Scientist: The target is the putative Fe-S cluster assembly protein SufT: MRSHNNTWIETERDVPATVIPSGDDVTLNEGTKVMINQEMGDQFTLRTQRGHLVRIEAEDADAIGREPPSGDDETDATDEELEGPVEDRVWDKLSEVYDPEIPIDVTELGLIYECNVEENDDGNHDVHVEMTLTAPGCGMGDVMAQDAMQKVESLPDVDACDVEIVFNPPWTPDRMSDEARLELGMI
The starting design is a 68-residue minibinder: SEREMIEEMAEFMRKQVEEAYEITMDAWDEIVRNGLMGKRRAMKRFFKLQRILKRFKRILAALEEALQ

Computed backbone of the complex, before any changes:
Amino acid sequence: MRSHNNTWIETERDVPATVIPSGDDVTLNEGTKVMINQEMGDQFTLRTQRGHLVRIEAEDADAIGREPPSGDDETDATDEELEGPVEDRVWDKLSEVYDPEIPIDVTELGLIYECNVEENDDGNHDVHVEMTLTAPGCGMGDVMAQDAMQKVESLPDVDACDVEIVFNPPWTPDRMSDEARLELGMI
Amino acid sequence: SEREMIEEMAEFMRKQVEEAYEITMDAWDEIVRNGLMGKRRAMKRFFKLQRILKRFKRILAALEEALQ
């Protein structure tokens, strides 16, 4: 069965949108013709008849005839079921782990030195993570490792996650993502 | 003074907006140049940068309004 990605639909209500790439806020008035360019789980990218790209948040999916993600009650799978490669889903879970002193997640800080995902004999996955800390001697390493382990193990197709705290090479701020550097300069 | 403090914050935010804009547009240019519009990870990074840029612009706008 082939899906139709080339169908023009009409927005069912006024919906806030963001222009790509500029970031300008606009409103798509009810009845605006759009084509769904891409579905990204938490957002939709739409193309207008004039050829512009805009995005709408997933909570506004009803404006284009789709179910919002907060409608997990209407999903027939487990709440933890996510689409996509297991490696990407593991990294998404790791992005939920925050440094206790710097309110930025461990992936953005560059604290993850190794993330190995291997398929096991049951068809599920075993994960090994090497993670460091921004400051050696901080007593929160075990807490962060436990948090990471629990979040990764919450994935339905992950059987085990082992998180090892490492200190070599020492972490430096150069490992932070551009996003983290921008946000930290505001903090 | 309060006004001098607000002026300093606005100048700092103008620089932050400029940097965030450049990083965000560079990310978009990379997506277009490399045909990555169908790649979820690249698009998610771009959208995160765009959200940061919008937040900085809102902060700057509030500071500039306070100076009027």
Where does it sit?

Colleague: Two binder helices and their connecting loop span a mixed surface. The target offers hydrophobic Ile20, Pro21, Met40, Leu53 and Leu182, alongside acidic Asp92, Glu108, Glu179 and Glu183. All structures and binding effects here are computed, with nothing measured.

Scientist: What happens with valine in place of Phe46 and histidine in place of Phe47 in the binder's second helix?

Colleague: The pair is predicted to weaken binding, and the variant has no reliable pose. Both original rings rest on the target's Ile20, with Phe46 also covering its Pro21, and Phe47 its Met40, Gln43 and Arg55. Smaller or more polar side chains probably cover this patch poorly.

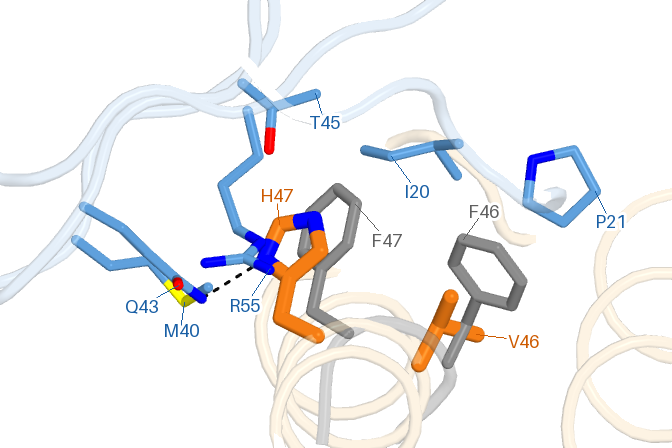
Val46 and His47 near the target's Ile20, Pro21 and Met40, with old side chains gray, new ones orange and target residues blue. Throughout, dashed lines are the polar contacts of just the one model drawn; the discussion ignores those that don't recur across predictions.

Scientist: And isoleucine in place of Lys44, with proline in place of Lys57?

Colleague: The modelled interface deteriorates sharply, leaving the binder's placement uncertain. Isoleucine cannot reproduce Lys44's salt bridge to the target's Asp92. Lys57 only grazes the target, but proline there could disrupt the second helix.

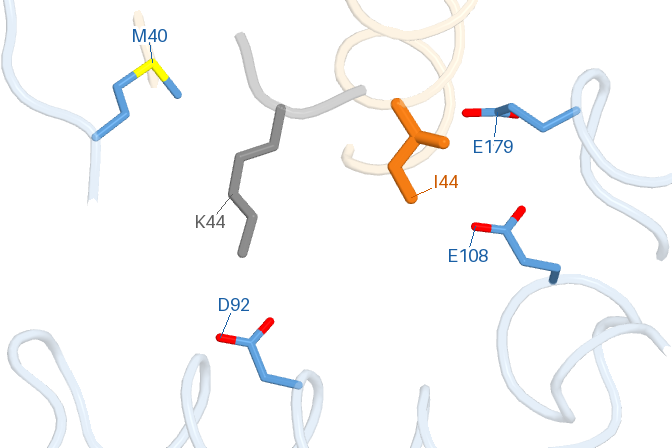
Ile44 near the target's Met40 and Asp92, with the variant laid onto the earlier pose.

Scientist: How about arginine in place of both Phe47 and Lys48?

Colleague: That is predicted to weaken binding, with no dependable pose. Arginine preserves the charge that Lys48 pairs with the target's Glu108. At 47, however, it replaces a well-packed ring with a positive charge near the target's Arg55, a plausible source of trouble.

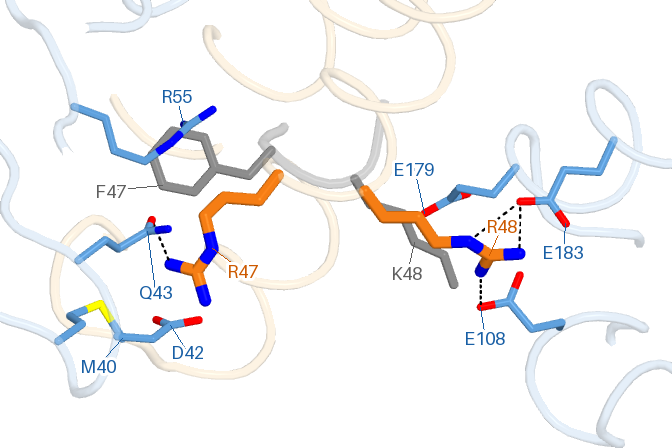
Arg47 and Arg48 with the target's Met40, Arg55 and Glu108.

Scientist: In the first helix, what about lysine in place of Glu19 and methionine in place of Ile23?

Colleague: The modelled interface improves, making this the running best. Lys19 trades contact with the target's Leu182 for its Ile187, while Met23 keeps the target's Asp178 and Leu182 and also reaches Ile187. Long, flexible side chains seem to suit this end of the target. Elsewhere, the binder's Lys48 gains a salt bridge to the target's Glu183, though one to its Asp178 and contacts with its Met186 disappear.

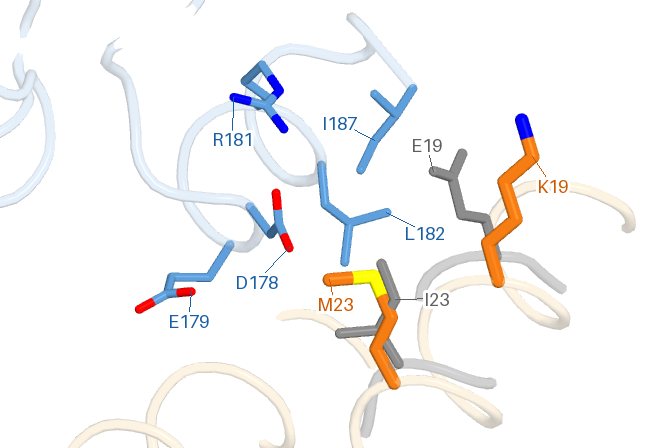
Lys19 and Met23 beside the target's Asp178, Leu182 and Ile187.

Scientist: From there, arginine in place of Lys44 and tyrosine in place of Lys48?

Colleague: These are predicted to strengthen binding, and both carry forward. Arg44 retains the salt bridge to the target's Asp92 and adds contact with its Met40. Tyr48 lies against the target's Glu108, Glu179 and Glu183, replacing the salt bridge to Glu183 with a hydrogen bond. A ring can cover the glutamates' carbon stems while its hydroxyl meets a carboxylate, though either mutation could be responsible.

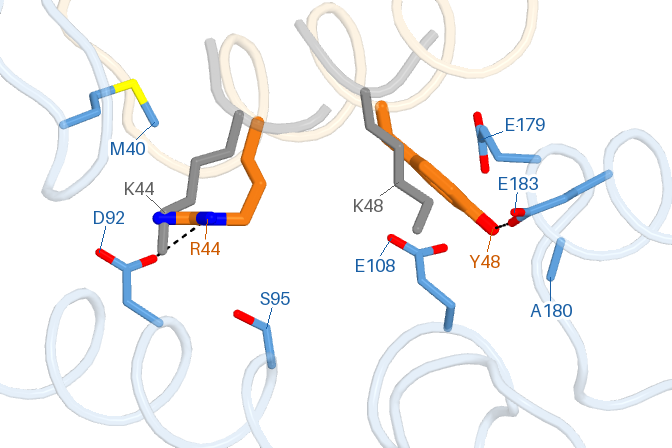
Arg44 and Tyr48 with the target's Asp92, Glu108, Glu179 and Glu183.

Scientist: What of tyrosine in place of Gln16 and tryptophan in place of Met37?

Colleague: The modelled interface deteriorates. In the loop, Trp37 keeps the target's Leu53 and adds its Asn37 and Thr45. Tyr16 moves a hydrogen bond from the target's Ile187 backbone to its Gly185, and the binder's Lys19 loses its own bond to Ile187. Those losses may outweigh the added packing.

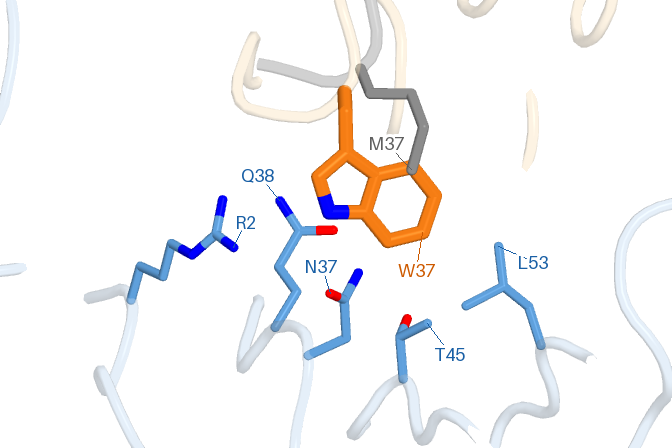
Trp37 by the target's Asn37, Thr45 and Leu53.

Scientist: Suppose we have phenylalanine in place of Met43, glutamine in place of Arg44 and phenylalanine in place of Tyr48.

Colleague: Predicted binding weakens greatly, and no convincing pose emerges. The variant removes the charge facing the target's Asp92 and the hydroxyl available to its Glu183, while putting a rigid ring where methionine meets its Met40. Any of these could matter.

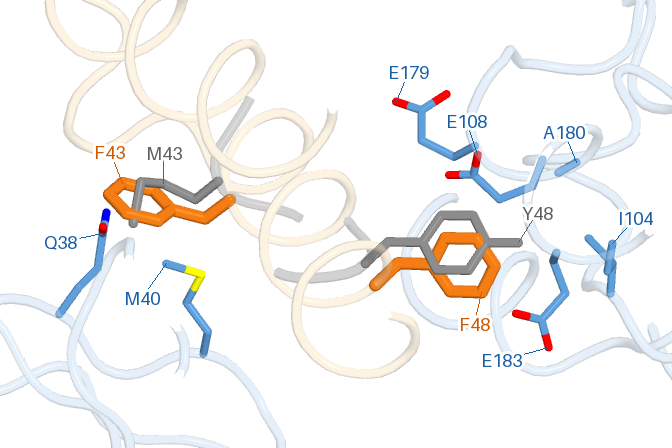
Phe43 and Phe48 near the target's Met40, Glu108 and Glu183.

Scientist: And lysine in place of Tyr48, with arginine in place of Lys54?

Colleague: Together they are predicted to weaken binding. Lys48 forms a salt bridge with the target's Glu108 but no longer engages its Glu183. Arg54 keeps a salt bridge to the target's Asp25 and exchanges a hydrogen bond to its Thr18 for one to its Gly23 backbone. Charge matching alone apparently does not make up for these losses.

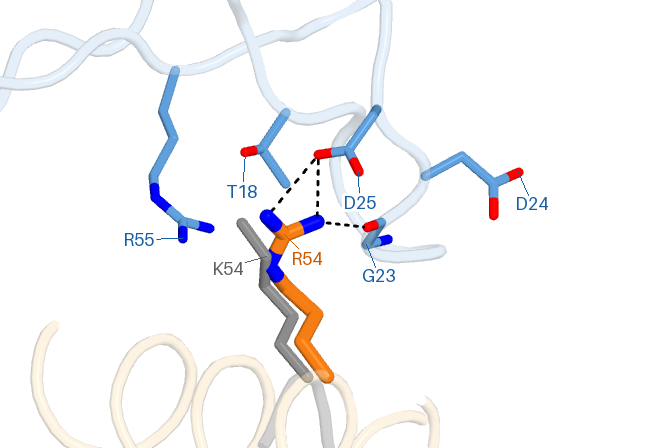
Arg54 among the target's Thr18, Gly23 and Asp25.

Scientist: What does alanine in place of Arg51 do, alongside leucine in place of Lys57?

Colleague: The modelled interface deteriorates markedly, and the contacts don't explain why. Arg51 has no steady partner in the running best, Lys57 merely brushes the target's Ser22 and Asp24, and neither replacement makes lasting contact. Losing two positive charges near an acidic target might contribute.

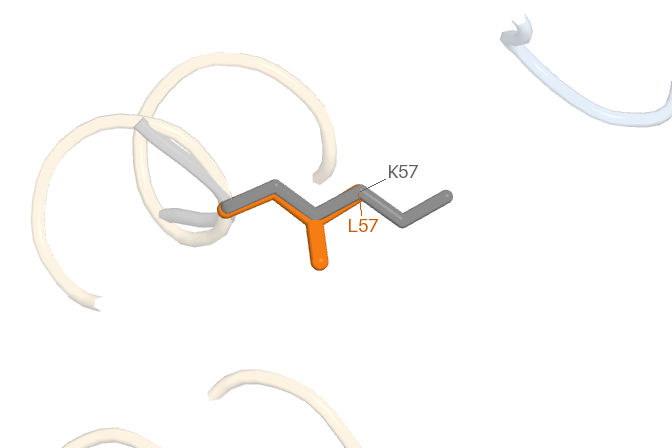
Leu57, with the old binder laid onto the new pose and no target residue close enough to draw.

Scientist: Then tyrosine in place of Phe46 and tryptophan in place of Arg51?

Colleague: This variant is predicted to weaken binding. Trp51 gains contact with the target's Glu183, and Tyr46 stays on its Ile20 and Pro21, adding a hydrogen bond to the Pro21 backbone. But the binder's Gln50 loses its bond to that backbone, so the hydroxyl may simply displace an existing partner. A positive charge also goes.

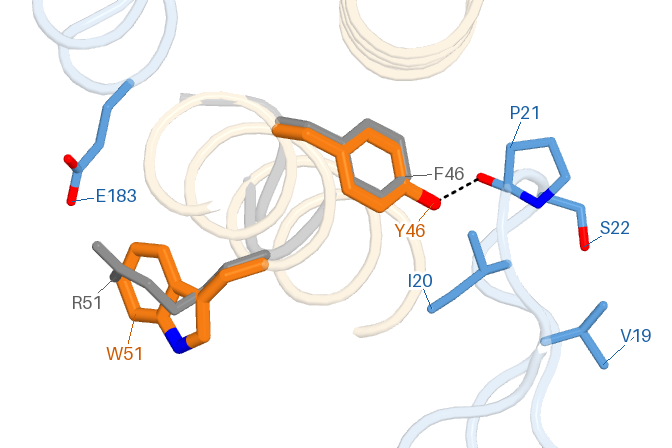
Tyr46 and Trp51 with the target's Ile20, Pro21 and Glu183.

Scientist: How about histidine in place of Arg40, lysine in place of Ala61 and glutamate in place of Ala62?

Colleague: Predicted binding is essentially unchanged, so the running best stays. His40 swaps a salt bridge to the target's Asp92 for a hydrogen bond and settles against its Met40 and Asp88, perhaps an even trade. Positions 61 and 62 have no steady contacts either way.

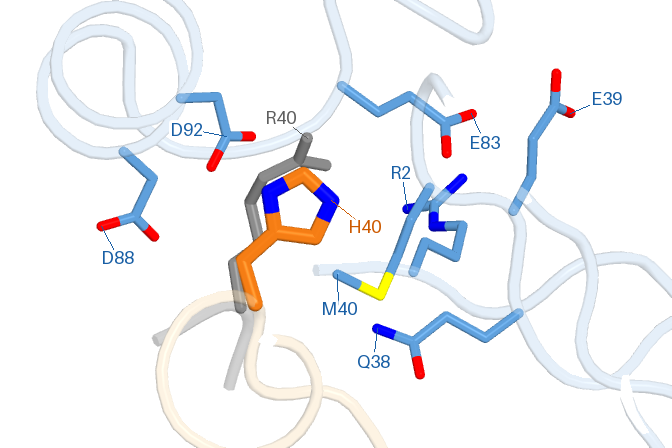
His40 near the target's Met40, Asp88 and Asp92.

Scientist: And arginine in place of Lys15, histidine in place of Arg40 and lysine in place of Arg44?

Colleague: The modelled interface improves, and this becomes the running best. His40 again meets the target's Met40, Asp88 and Asp92. Lys44 gives up contact with the target's Met40 but keeps the Asp92 salt bridge and adds a hydrogen bond to its Ser95. The binder's Met37 loses a backbone hydrogen bond, and position 15 still has no steady partner. Histidine and lysine may share this acidic patch better than two arginines, but that pairing isn't isolated.

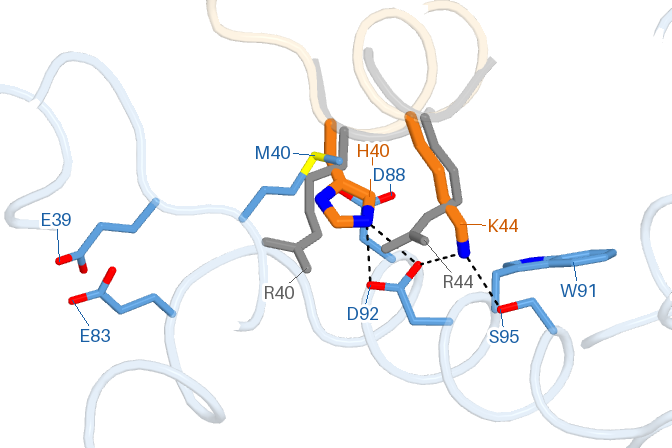
His40 and Lys44 beside the target's Asp88, Asp92 and Ser95.

Scientist: What about leucine in place of Met25, glutamate in place of Gln50 and tyrosine in place of Arg55?

Colleague: They are predicted to weaken binding severely, with no trustworthy pose. Gln50 hydrogen-bonds to the target's Val19 and Pro21 backbone, and glutamate lacks its donor group. The binder's Arg55 forms a salt bridge with the target's Glu183, which tyrosine cannot do. Met25's fit against the target's Pro21 may suffer too.

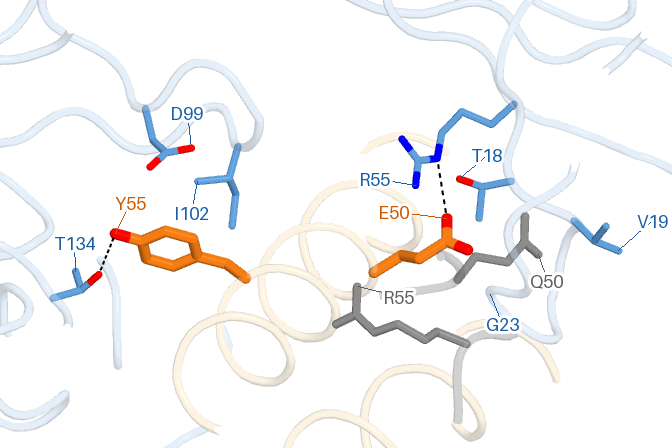
Glu50 and Tyr55 with target residues including Thr18, Val19 and Gly23.

Scientist: And leucine in place of Phe47, with isoleucine in place of Leu53?

Colleague: The modelled interface deteriorates. Leu47 reaches only the target's Gln43, losing its Ile20, Met40 and Arg55, while Ile53 loses just a glancing contact with its Ser22. This suggests position 47 needs the ring's breadth as well as its hydrophobicity.

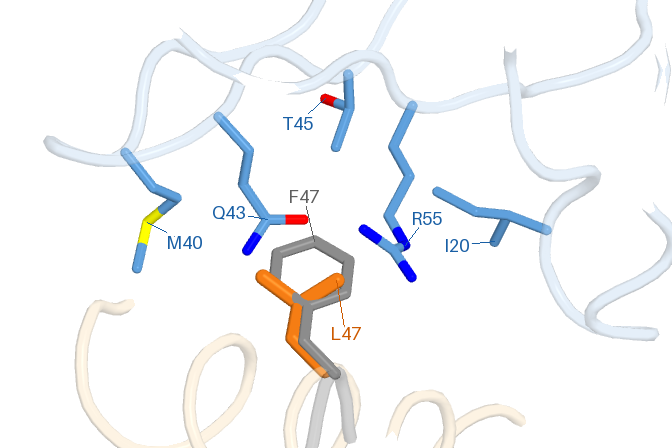
Leu47 near the target's Ile20, Met40, Gln43 and Arg55.

Scientist: What comes of lysine in place of Gln16 and isoleucine in place of Leu49?

Colleague: Binding is predicted to weaken. Lys16 hydrogen-bonds to the target's backbone at both Gly185 and Ile187, Ile49 retains contact with its Glu179, and the binder's Lys57 gains a salt bridge to the target's Asp24. However, the binder's Met23 and His40 lose packing against the target's Ile187 and Met40, respectively, which may cancel those gains.

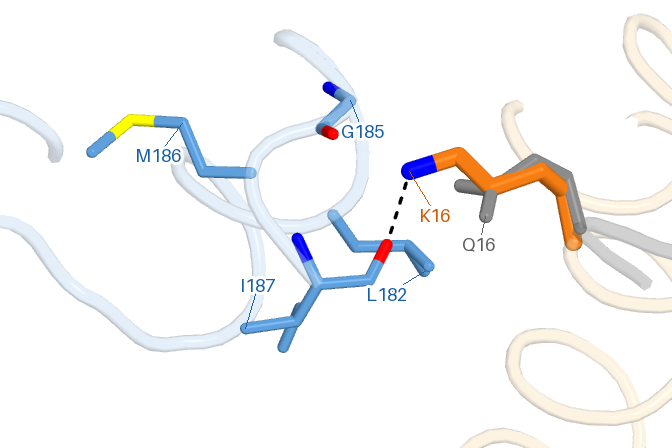
Lys16 by the target's Gly185, Met186 and Ile187.

Scientist: And valine in place of His40, with glutamine in place of Tyr48?

Colleague: The modelled interface deteriorates substantially. Val40 scarcely reaches the target's Met40 and loses its Asp88 and Asp92. Gln48 keeps only its Glu179, and the binder's Lys44 loses the bond to the target's Ser95. Thinning contacts at both acidic patches is the likely cause.

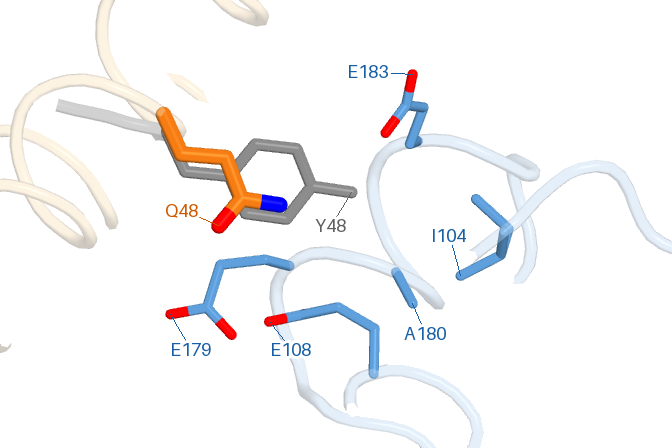
Gln48 near the target's Glu108, Glu179 and Glu183.

Scientist: What about isoleucine in place of Met37, leucine in place of Lys44 and proline in place of Tyr48?

Colleague: Predicted binding weakens drastically, and the pose becomes uncertain. Leucine cannot make Lys44's bonds to the target's Asp92 and Ser95. Proline removes the tyrosine ring and probably distorts the second helix, obscuring any effect of isoleucine in the loop.

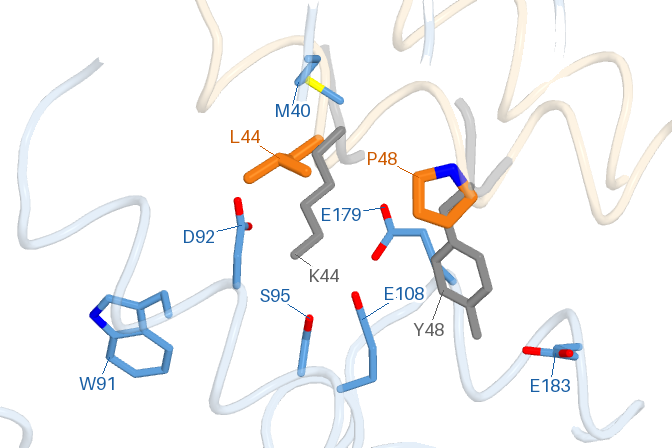
Leu44 and Pro48 near the target's Asp92 and Glu183, with the variant laid onto the earlier pose.

Scientist: And isoleucine in place of Met37, phenylalanine in place of Tyr48 and lysine in place of Arg55?

Colleague: These are predicted to weaken binding greatly. Phe48 still covers the target's Glu108 and Glu179 but loses its Glu183. The binder's Lys55 keeps the Glu183 salt bridge without arginine's packing, and Ile37 only skims the target's Asn37 and Leu53. Conservative substitutions may thus add up to a large loss.

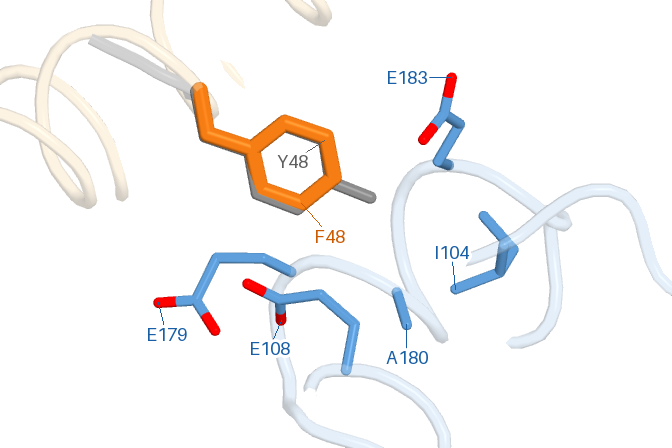
Phe48 with the target's Glu108, Glu179 and Glu183.

Scientist: Which design is best overall?

Colleague: The one carrying Arg15, Lys19, Met23, His40 and Tyr48, with Lys44 restored. Its modelled interface is confident and greatly improved over the start: SEREMIEEMAEFMRRQVEKAYEMTMDAWDEIVRNGLMGKHRAMKRFFYLQRILKRFKRILAALEEALQ

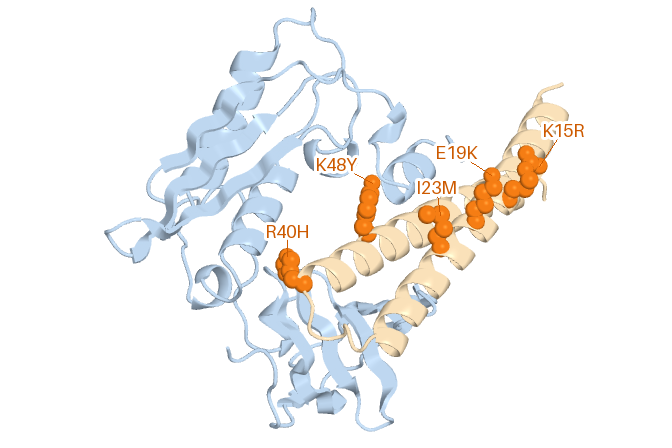
The final complex, with the target pale blue, the binder pale orange and side chains differing from the start as orange spheres.

Scientist: So what does this target want?

Colleague: The predictions favor broad hydrophobic cover of its Ile20, Pro21 and Met40 region, supplied by the binder's Trp28, Phe46 and Phe47, with the binder's Gln50 bonding to the nearby backbone. They favor long side chains at binder positions 19 and 23, reaching the target's Ile187. Its Asp92 suits a positive residue at binder position 44, best modelled as lysine beside histidine at 40. Its glutamate cluster suits the ring and hydroxyl of the binder's Tyr48, with the binder's Arg55 sharing the target's Glu183.

They argue against shrinking those rings, putting proline in the second helix, removing its positive charges, or adding contacts at the expense of existing ones. Since the mutations all come in combinations, these preferences remain inferences.